# Side-chain replacements in a nanobody modelled against acylphosphatase

The target is an acylphosphatase from the FCB group of bacteria: MSSVVRRRFVVTGRVQCVGFRYFVQARASEGGLSGWVRNLPDGRVELEVQGAPEKVDQLEIALNAGPQLSRVDNVTAVECPVGEDKGRFCITH

The starting nanobody, numbered sequentially along its chain: DVQLVESGGGLVQPGGSLRLSCAASESIASFRLMAWYRQGPGEQRELVAVIFIGGRTFYADSVKGRFTISRDNAKNMVYLLMSNLRPEDTAVYYCNRLGKEPWGQGTQVTVSS

Structure prediction before any mutation:
């Protein structure tokens, strides 16, 4: 079955200024996921992705590890309504 | 904090099977992910398997096809069924909420070489 999910994540810890957004972009691209990632003013990283459930799951696993210079304390996840697929994953502000 | 207690380890021959159990101190029904990790002698802890709240699973390449993770939310249990065990599977196995402190004591699996 061709299913698509959309999921929003918020990542806490030492996750800004450690290459986190580029890490997310790379993993999302590997999984064919569309969406976005941004730094929040309070130090967290927020992202939303859409694509195949197994690929979104793989991204979620990767988020919990993070890039080498990071320390990920928590990843929260919320299922979102599936939206328009723009075919790309962007770092935003 | 949720306490996670691992059990079911032991000494087995190559090719043998074991089922590891993980008992949680409180309900796991709302936990999005549960995982098994292992740490061999002198090695870093590595992710072995993940099970998501909806039942989807992920396995490290080294155990794919041999290990099965499952969860029983009614019993607050997570399991790791290990089959066709190899000496390289010798390790302390840990149940965890995907890398979150605190870690349990783990359960030792030894596959005789």
């Amino acid at each position: 079955m061709s299913s698509v999910v959309r999921r929003r994540f918020v990542v806490t810890g030492r996750v800004q200024c450690v290459g986190f957004r580029y890490f997310v972009q790379a993993r999302a691209s590997e999984g064919g996921l569309s969406g976005w990632v941004r730094n929040l003013p309070d130090g967290r990283v927020e992202l939303e992705v859409q694509g195949a459930p197994e690929k979104v799951d793989q991204l979620e696993i990767a988020l919990n590890a993070g890039p080498q210079l990071s320390r990920v304390d928590n990843v929260t996840a919320v299922e979102c309504p599936v939206g328009e697929d723009k075919g790309r994953f962007c770092i935003t502000h | 904090d949720v306490q996670l207690v691992e059990s079911g380890g032991g000494l087995v021959q190559p090719g043998g099977s074991l089922r590891l159990s993980c008992a949680a101190s409180e309900s796991i029904a709302s936990f999005r992910l549960m995982a098994w990790y292992r740490q061999g002698p002198g090695e870093q802890r590595e992710l072995v398997a993940v099970i998501f709240i909806g039942g989807r699973t992920f396995y490290a390449d080294s155990v794919k096809g041999r290990f099965t993770i499952s969860r029983d939310n009614a019993k607050n249990m997570v399991y790791l069924l290990m089959s066709n065990l190899r000496p390289e599977d010798t390790a302390v196995y840990y149940c965890n909420r995907l890398g979150k402190e605190p870690w349990g004591q783990g359960t030792q699996v030894t596959v005789s070489s």

All structures and changes in binding described here are computed predictions, not measurements.

## The CDR3 edge

The first design, L98S in binder CDR3, gives a predicted loss. Leucine rests against target N64, whereas the smaller serine only grazes N64 and A65. The nanobody shifts, forming contacts elsewhere but losing that between binder R32 and target A77. Leucine's bulk probably helps seat this edge.

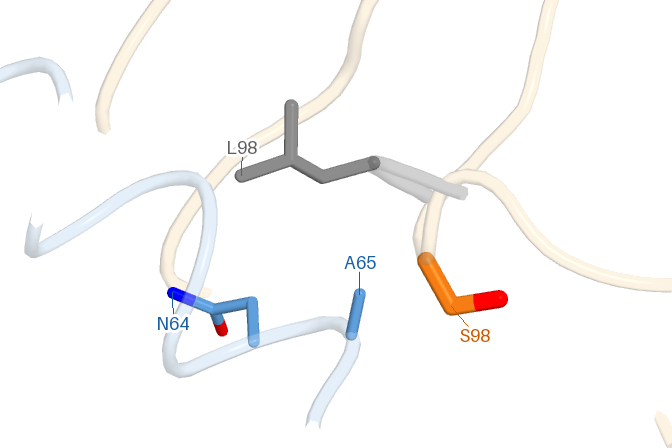
L98S beside target N64 and A65, with the old binder overlaid on the new pose, the old side chain gray, the new one orange and target residues blue. Dashes in these pictures mark polar contacts in a single prediction; the text goes by what most predictions agree on, which may be fewer bonds.

## CDR2 and the target helix

R56S with T57A, both in CDR2, leaves predicted binding essentially unchanged. Serine trades arginine's packing and salt bridge with target D57 for a hydrogen bond, and avoids a positive charge near target R7, effects that may offset each other. Binder position 57 makes no consistent contact before or after. The starting sequence remains the parent sequence.

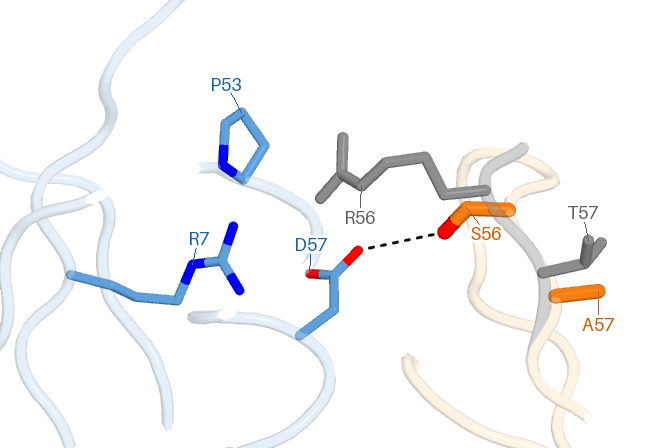
R56S and T57A, shown with target R7, P53 and D57.

F52M, also in CDR2, produces a predicted gain. Methionine lies against target D57, E60 and I61, just as phenylalanine does, but its neighbours benefit. Binder R56 reaches target E54 and no longer sits near R7, while binder F58 adds contacts with E54 and D57. A flexible nonpolar chain may let the loop settle more closely on the helix. This design becomes the parent sequence.

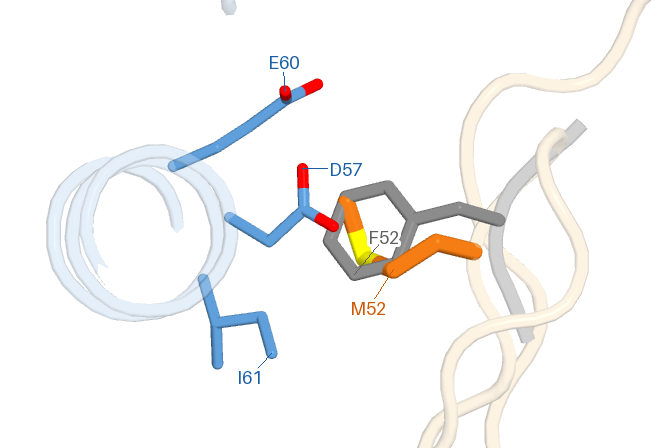
F52M against target D57, E60 and I61.

R56K brings a large predicted loss. Arginine lies along target P53, E54 and D57 and forms a salt bridge with D57. Lysine preserves the charge, but the design cannot be placed reliably on the target, so no new contacts are available to explain the result.

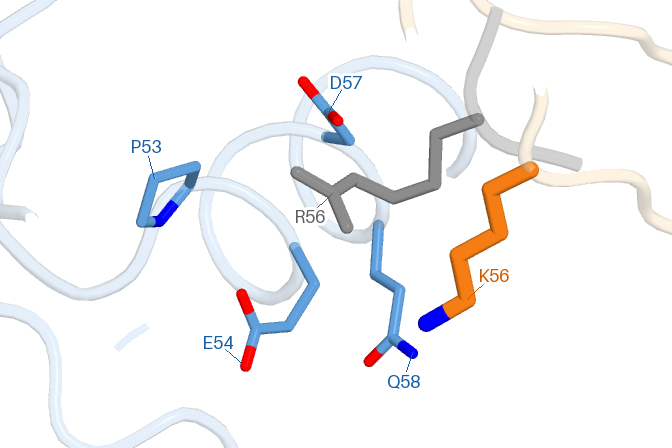
R56K near target P53, E54, D57 and Q58.

Combining R56K with F58H in CDR2 results in a predicted loss. Lysine forms salt bridges with target E54 and D57 but lacks arginine's packing. Histidine hydrogen-bonds to the same two acids and keeps phenylalanine's packing on D57 and I61, though not on E54 or Q58. Binder R32 also loses target E79, and binder M52 loses I61. The setback is smaller than for R56K alone, suggesting that histidine partly compensates.

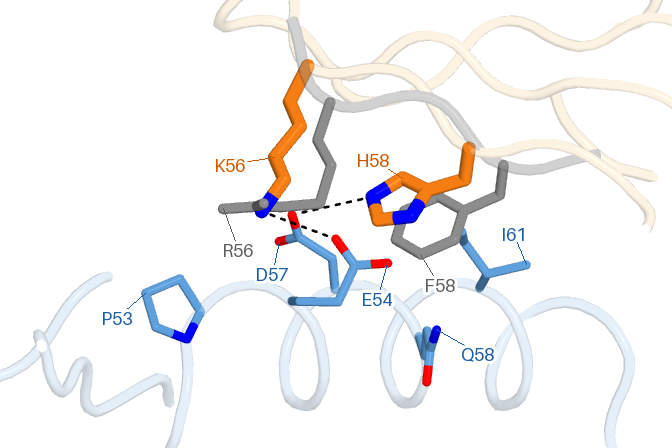
F58H and R56K with target P53, E54, D57, Q58 and I61.

With R56F, the predicted loss is large. The ring covers target E54, D57, Q58 and I61 but cannot form arginine's salt bridge. Binder F58 meanwhile loses E54, D57 and Q58, so the two rings appear to compete for one stretch of helix.

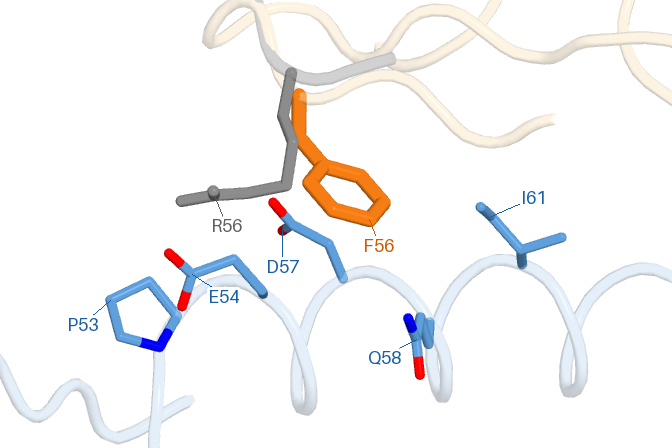
R56F with target P53, E54, D57, Q58 and I61.

## The loops around target I61 and N64

The CDR1 replacement L33W leads to a large predicted loss. Leucine only brushes target E60 and N64, while tryptophan presses against N64, and binder F58 loses its contact with target E54. The bulky ring may disturb the fit farther along the helix.

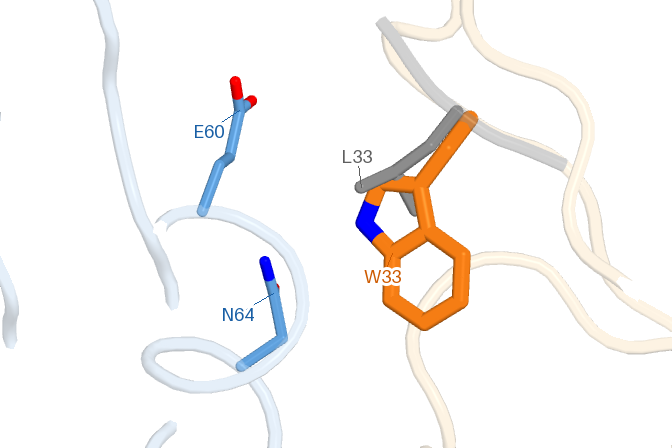
L33W beside target E60 and N64.

A large predicted loss follows V50A with F58D, both in CDR2. In the parent sequence both residues touch target I61, and F58 also covers E54, D57 and Q58. The new design has no dependable modelled position. Less nonpolar cover for I61 and a negative charge facing an acidic helix are both plausible causes, and they cannot be separated here.

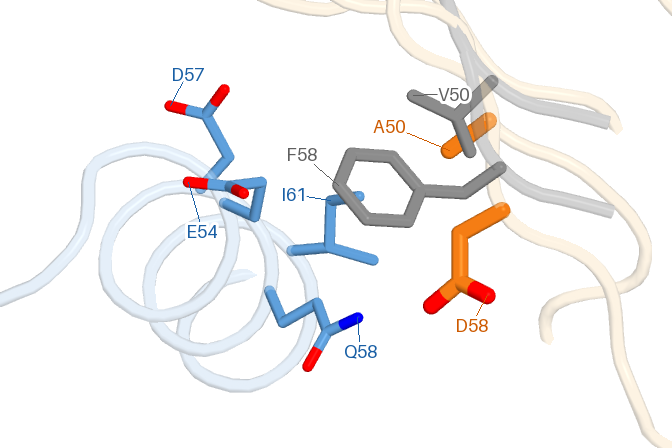
F58D and V50A with target E54, D57, Q58 and I61.

F58H together with K100R in CDR3 yields a predicted gain. Histidine gives up target Q58 but retains packing on E54, D57 and I61 and adds a hydrogen bond to D57. Arginine exchanges lysine's hydrogen bond to target N74 for bonds to N64 and the backbone of D73, linking helix and strand. Binder R56 loses its packing on D57, keeps the salt bridge and again lies near target R7. The added hydrogen bonds may account for the gain, though neither replacement can be credited alone. Both pass into the parent sequence.

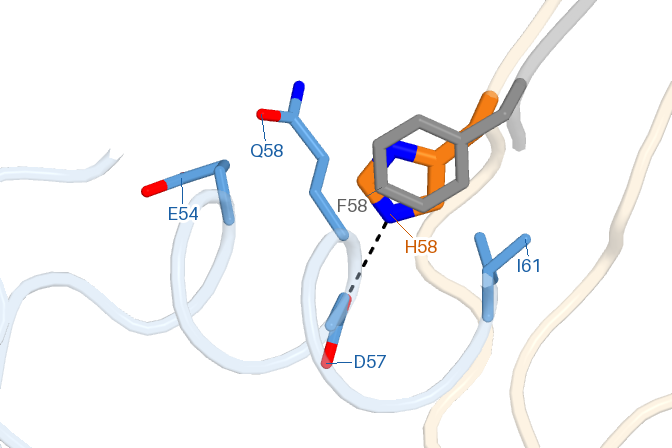
F58H against target E54, D57, Q58 and I61.

## The acidic patch facing CDR1 and CDR2

R32Y in CDR1 causes a large predicted loss. Arginine forms salt bridges with target E60 and E79 and rests on A77, despite the nearby positive charge of R7. With tyrosine, the placement of the nanobody is uncertain. A neutral ring cannot pair with the two acids, which suggests that those bridges anchor the complex.

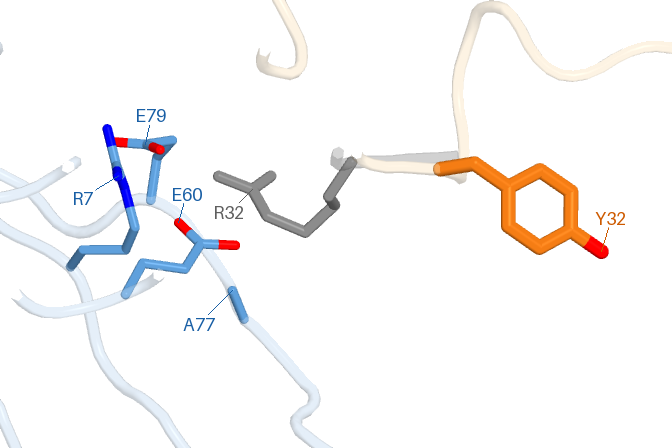
R32Y overlaid on the earlier design's pose, with target R7, E60, A77 and E79.

For R56P with H58N, the outcome is a large predicted loss. Proline has no stable contact in place of arginine's reach to target P53, E54 and D57. Asparagine keeps only I61, giving up histidine's contacts with E54 and D57. The nanobody adopts a different pose, probably because the pair weakens its hold on the start of the helix.

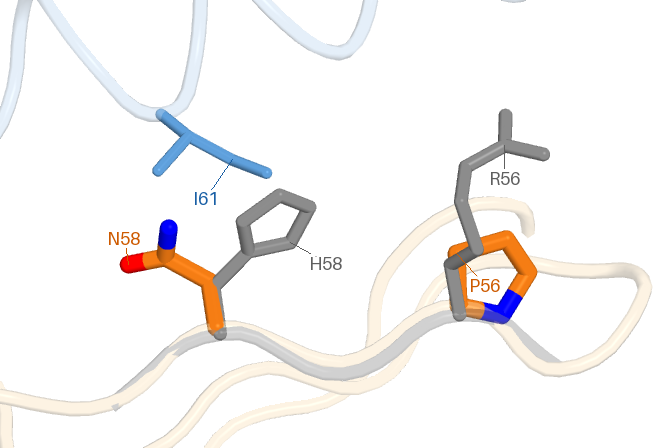
H58N and R56P with target I61, the old binder overlaid on the new pose.

L33E incurs a large predicted loss. In this parent sequence, leucine sits against target E60 and I61. Glutamate loses that packing and puts a negative charge beside E60, where repulsion is likely. The pose shifts, separating binder H58 from target E54 and binder R100 from the D73 backbone.

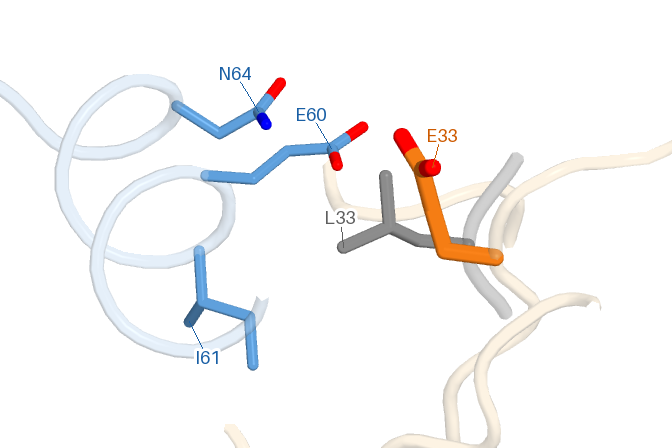
L33E near target E60, I61 and N64.

## The middle and start of the helix

Replacement M52Y gives a predicted loss. Tyrosine keeps methionine's packing on target D57 and E60 and hydrogen-bonds to both, including the D57 backbone, but no longer touches I61. Binder R32 and R56 add packing on E60 and D57 respectively, while binder L33 loses I61 and R56 loses P53. The new polar bonds apparently do not make up for the reduced nonpolar contact.

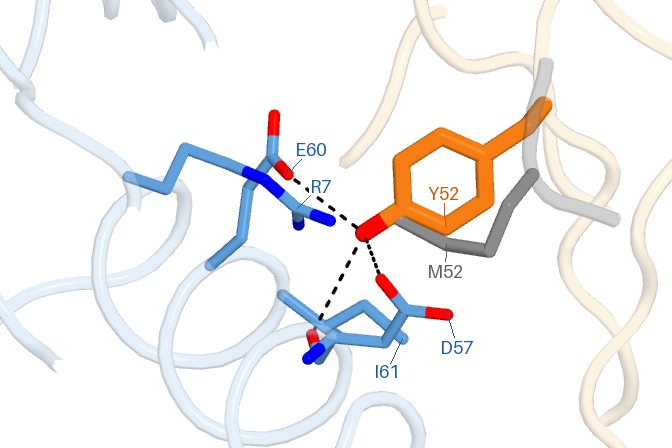
M52Y with target R7, D57, E60 and I61.

R56K, now in the parent sequence carrying H58 and R100, shows a large predicted loss. Lysine keeps the salt bridge to target D57 and avoids R7, but loses the packing on P53 and E54. Charge alone therefore seems insufficient, and arginine's broad, flat tip may fit this surface better.

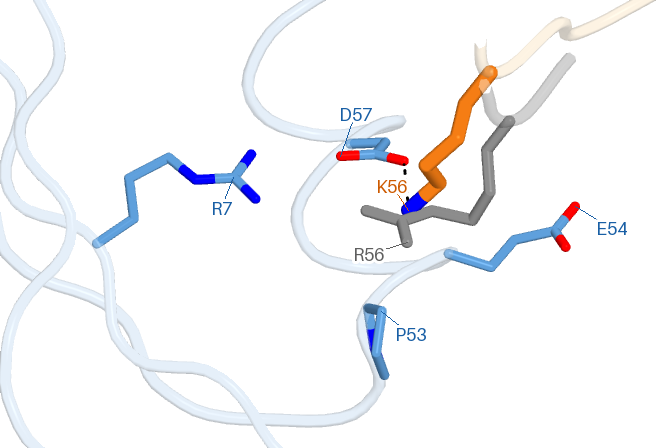
R56K with target R7, P53, E54 and D57.

Pairing L33M with H58T produces a large predicted loss. Methionine preserves leucine's contacts with target E60 and I61, whereas threonine keeps only I61 and loses histidine's hold on E54 and D57. Binder M52 also loses E60, and binder R100 loses the D73 backbone. The contacts point toward the shorter side chain at position 58, but the two effects are not isolated.

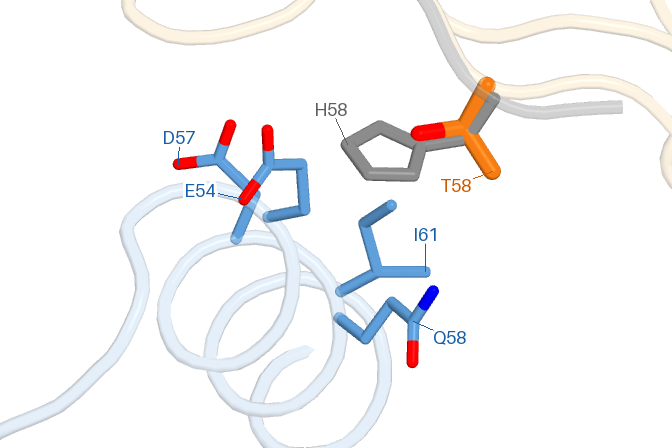
H58T with target E54, D57, Q58 and I61.

M52R registers a large predicted loss. Arginine forms salt bridges with target D57 and E60, but abandons methionine's contact with I61 and approaches the positive R7. Binder L33, R56 and H58 lose target I61, P53 and E54 respectively. The disrupted packing and possible repulsion seem to outweigh the charge pairing.

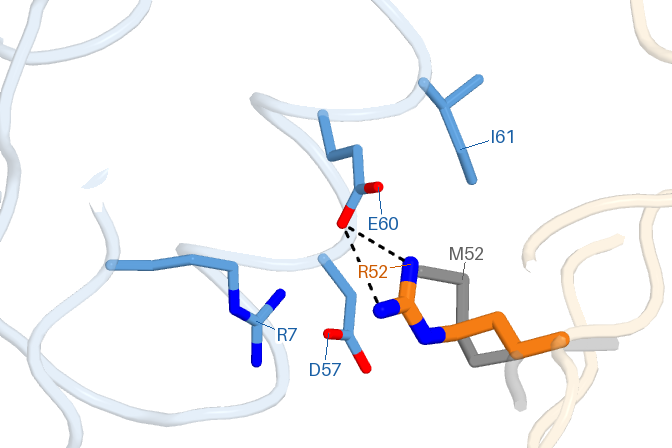
M52R with target R7, D57, E60 and I61.

M52H comes with a large predicted loss. Histidine hydrogen-bonds to target D57 and E60 but retains methionine's packing only on D57. Binder H58 loses E54 and its hydrogen bond to D57, and binder R100 loses the D73 backbone. As with tyrosine and arginine, a polar group here appears to engage the acids at the expense of I61 and neighbouring contacts.

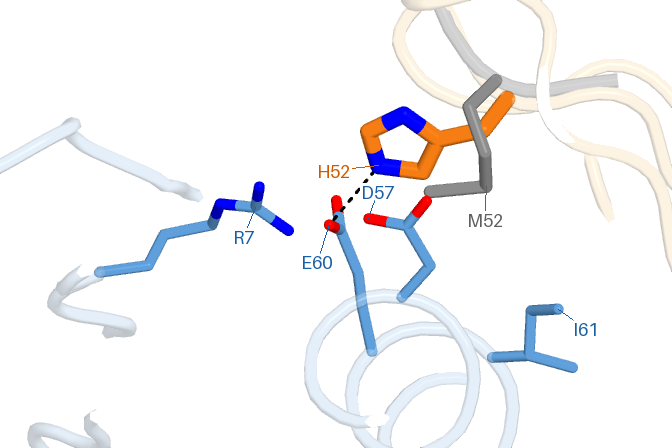
M52H with target R7, D57, E60 and I61.

## The interface as a whole

The best design carries F52M, F58H and K100R. It shows a large predicted gain over the starting nanobody, and its interface is modelled with confidence.

Its sequence is: DVQLVESGGGLVQPGGSLRLSCAASESIASFRLMAWYRQGPGEQRELVAVIMIGGRTHYADSVKGRFTISRDNAKNMVYLLMSNLRPEDTAVYYCNRLGREPWGQGTQVTVSS

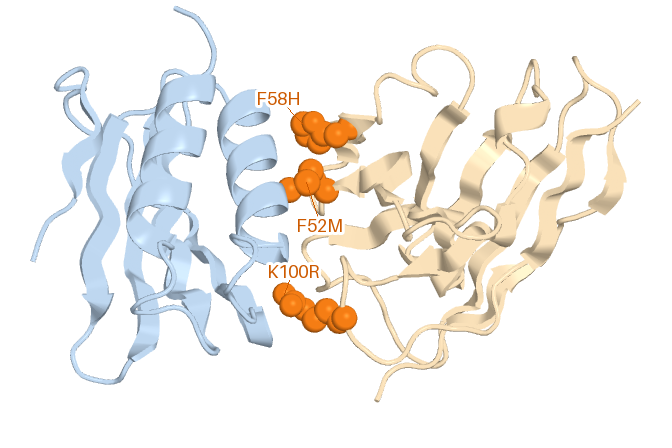
The final complex, with the target in pale blue, the binder in pale orange and side chains that differ from the start as orange spheres.

The predictions favor a binder that surrounds target I61 with moderately sized nonpolar side chains, here L33, V50, M52 and L98, and meets the surrounding acids from the edges. Binder R32 pairs with target E60 and E79. Binder R56 bridges to D57 while covering P53 and E54, although serine, tested with T57A, is tolerated in the starting sequence. The favored combination also includes H58, a ring that both packs on the helix and hydrogen-bonds to D57, and R100, which reaches target N64 and the D73 backbone.

The predictions disfavor polar or charged groups at binder position 52, very bulky or acidic residues at 33, a neutral ring at 32, lysine or phenylalanine at 56, and a small polar residue at 98. Designs with short side chains at 58 also fare poorly, though each carries a second replacement. On this target, extra hydrogen bonds and salt bridges appear to help only when packing along the helix is largely preserved.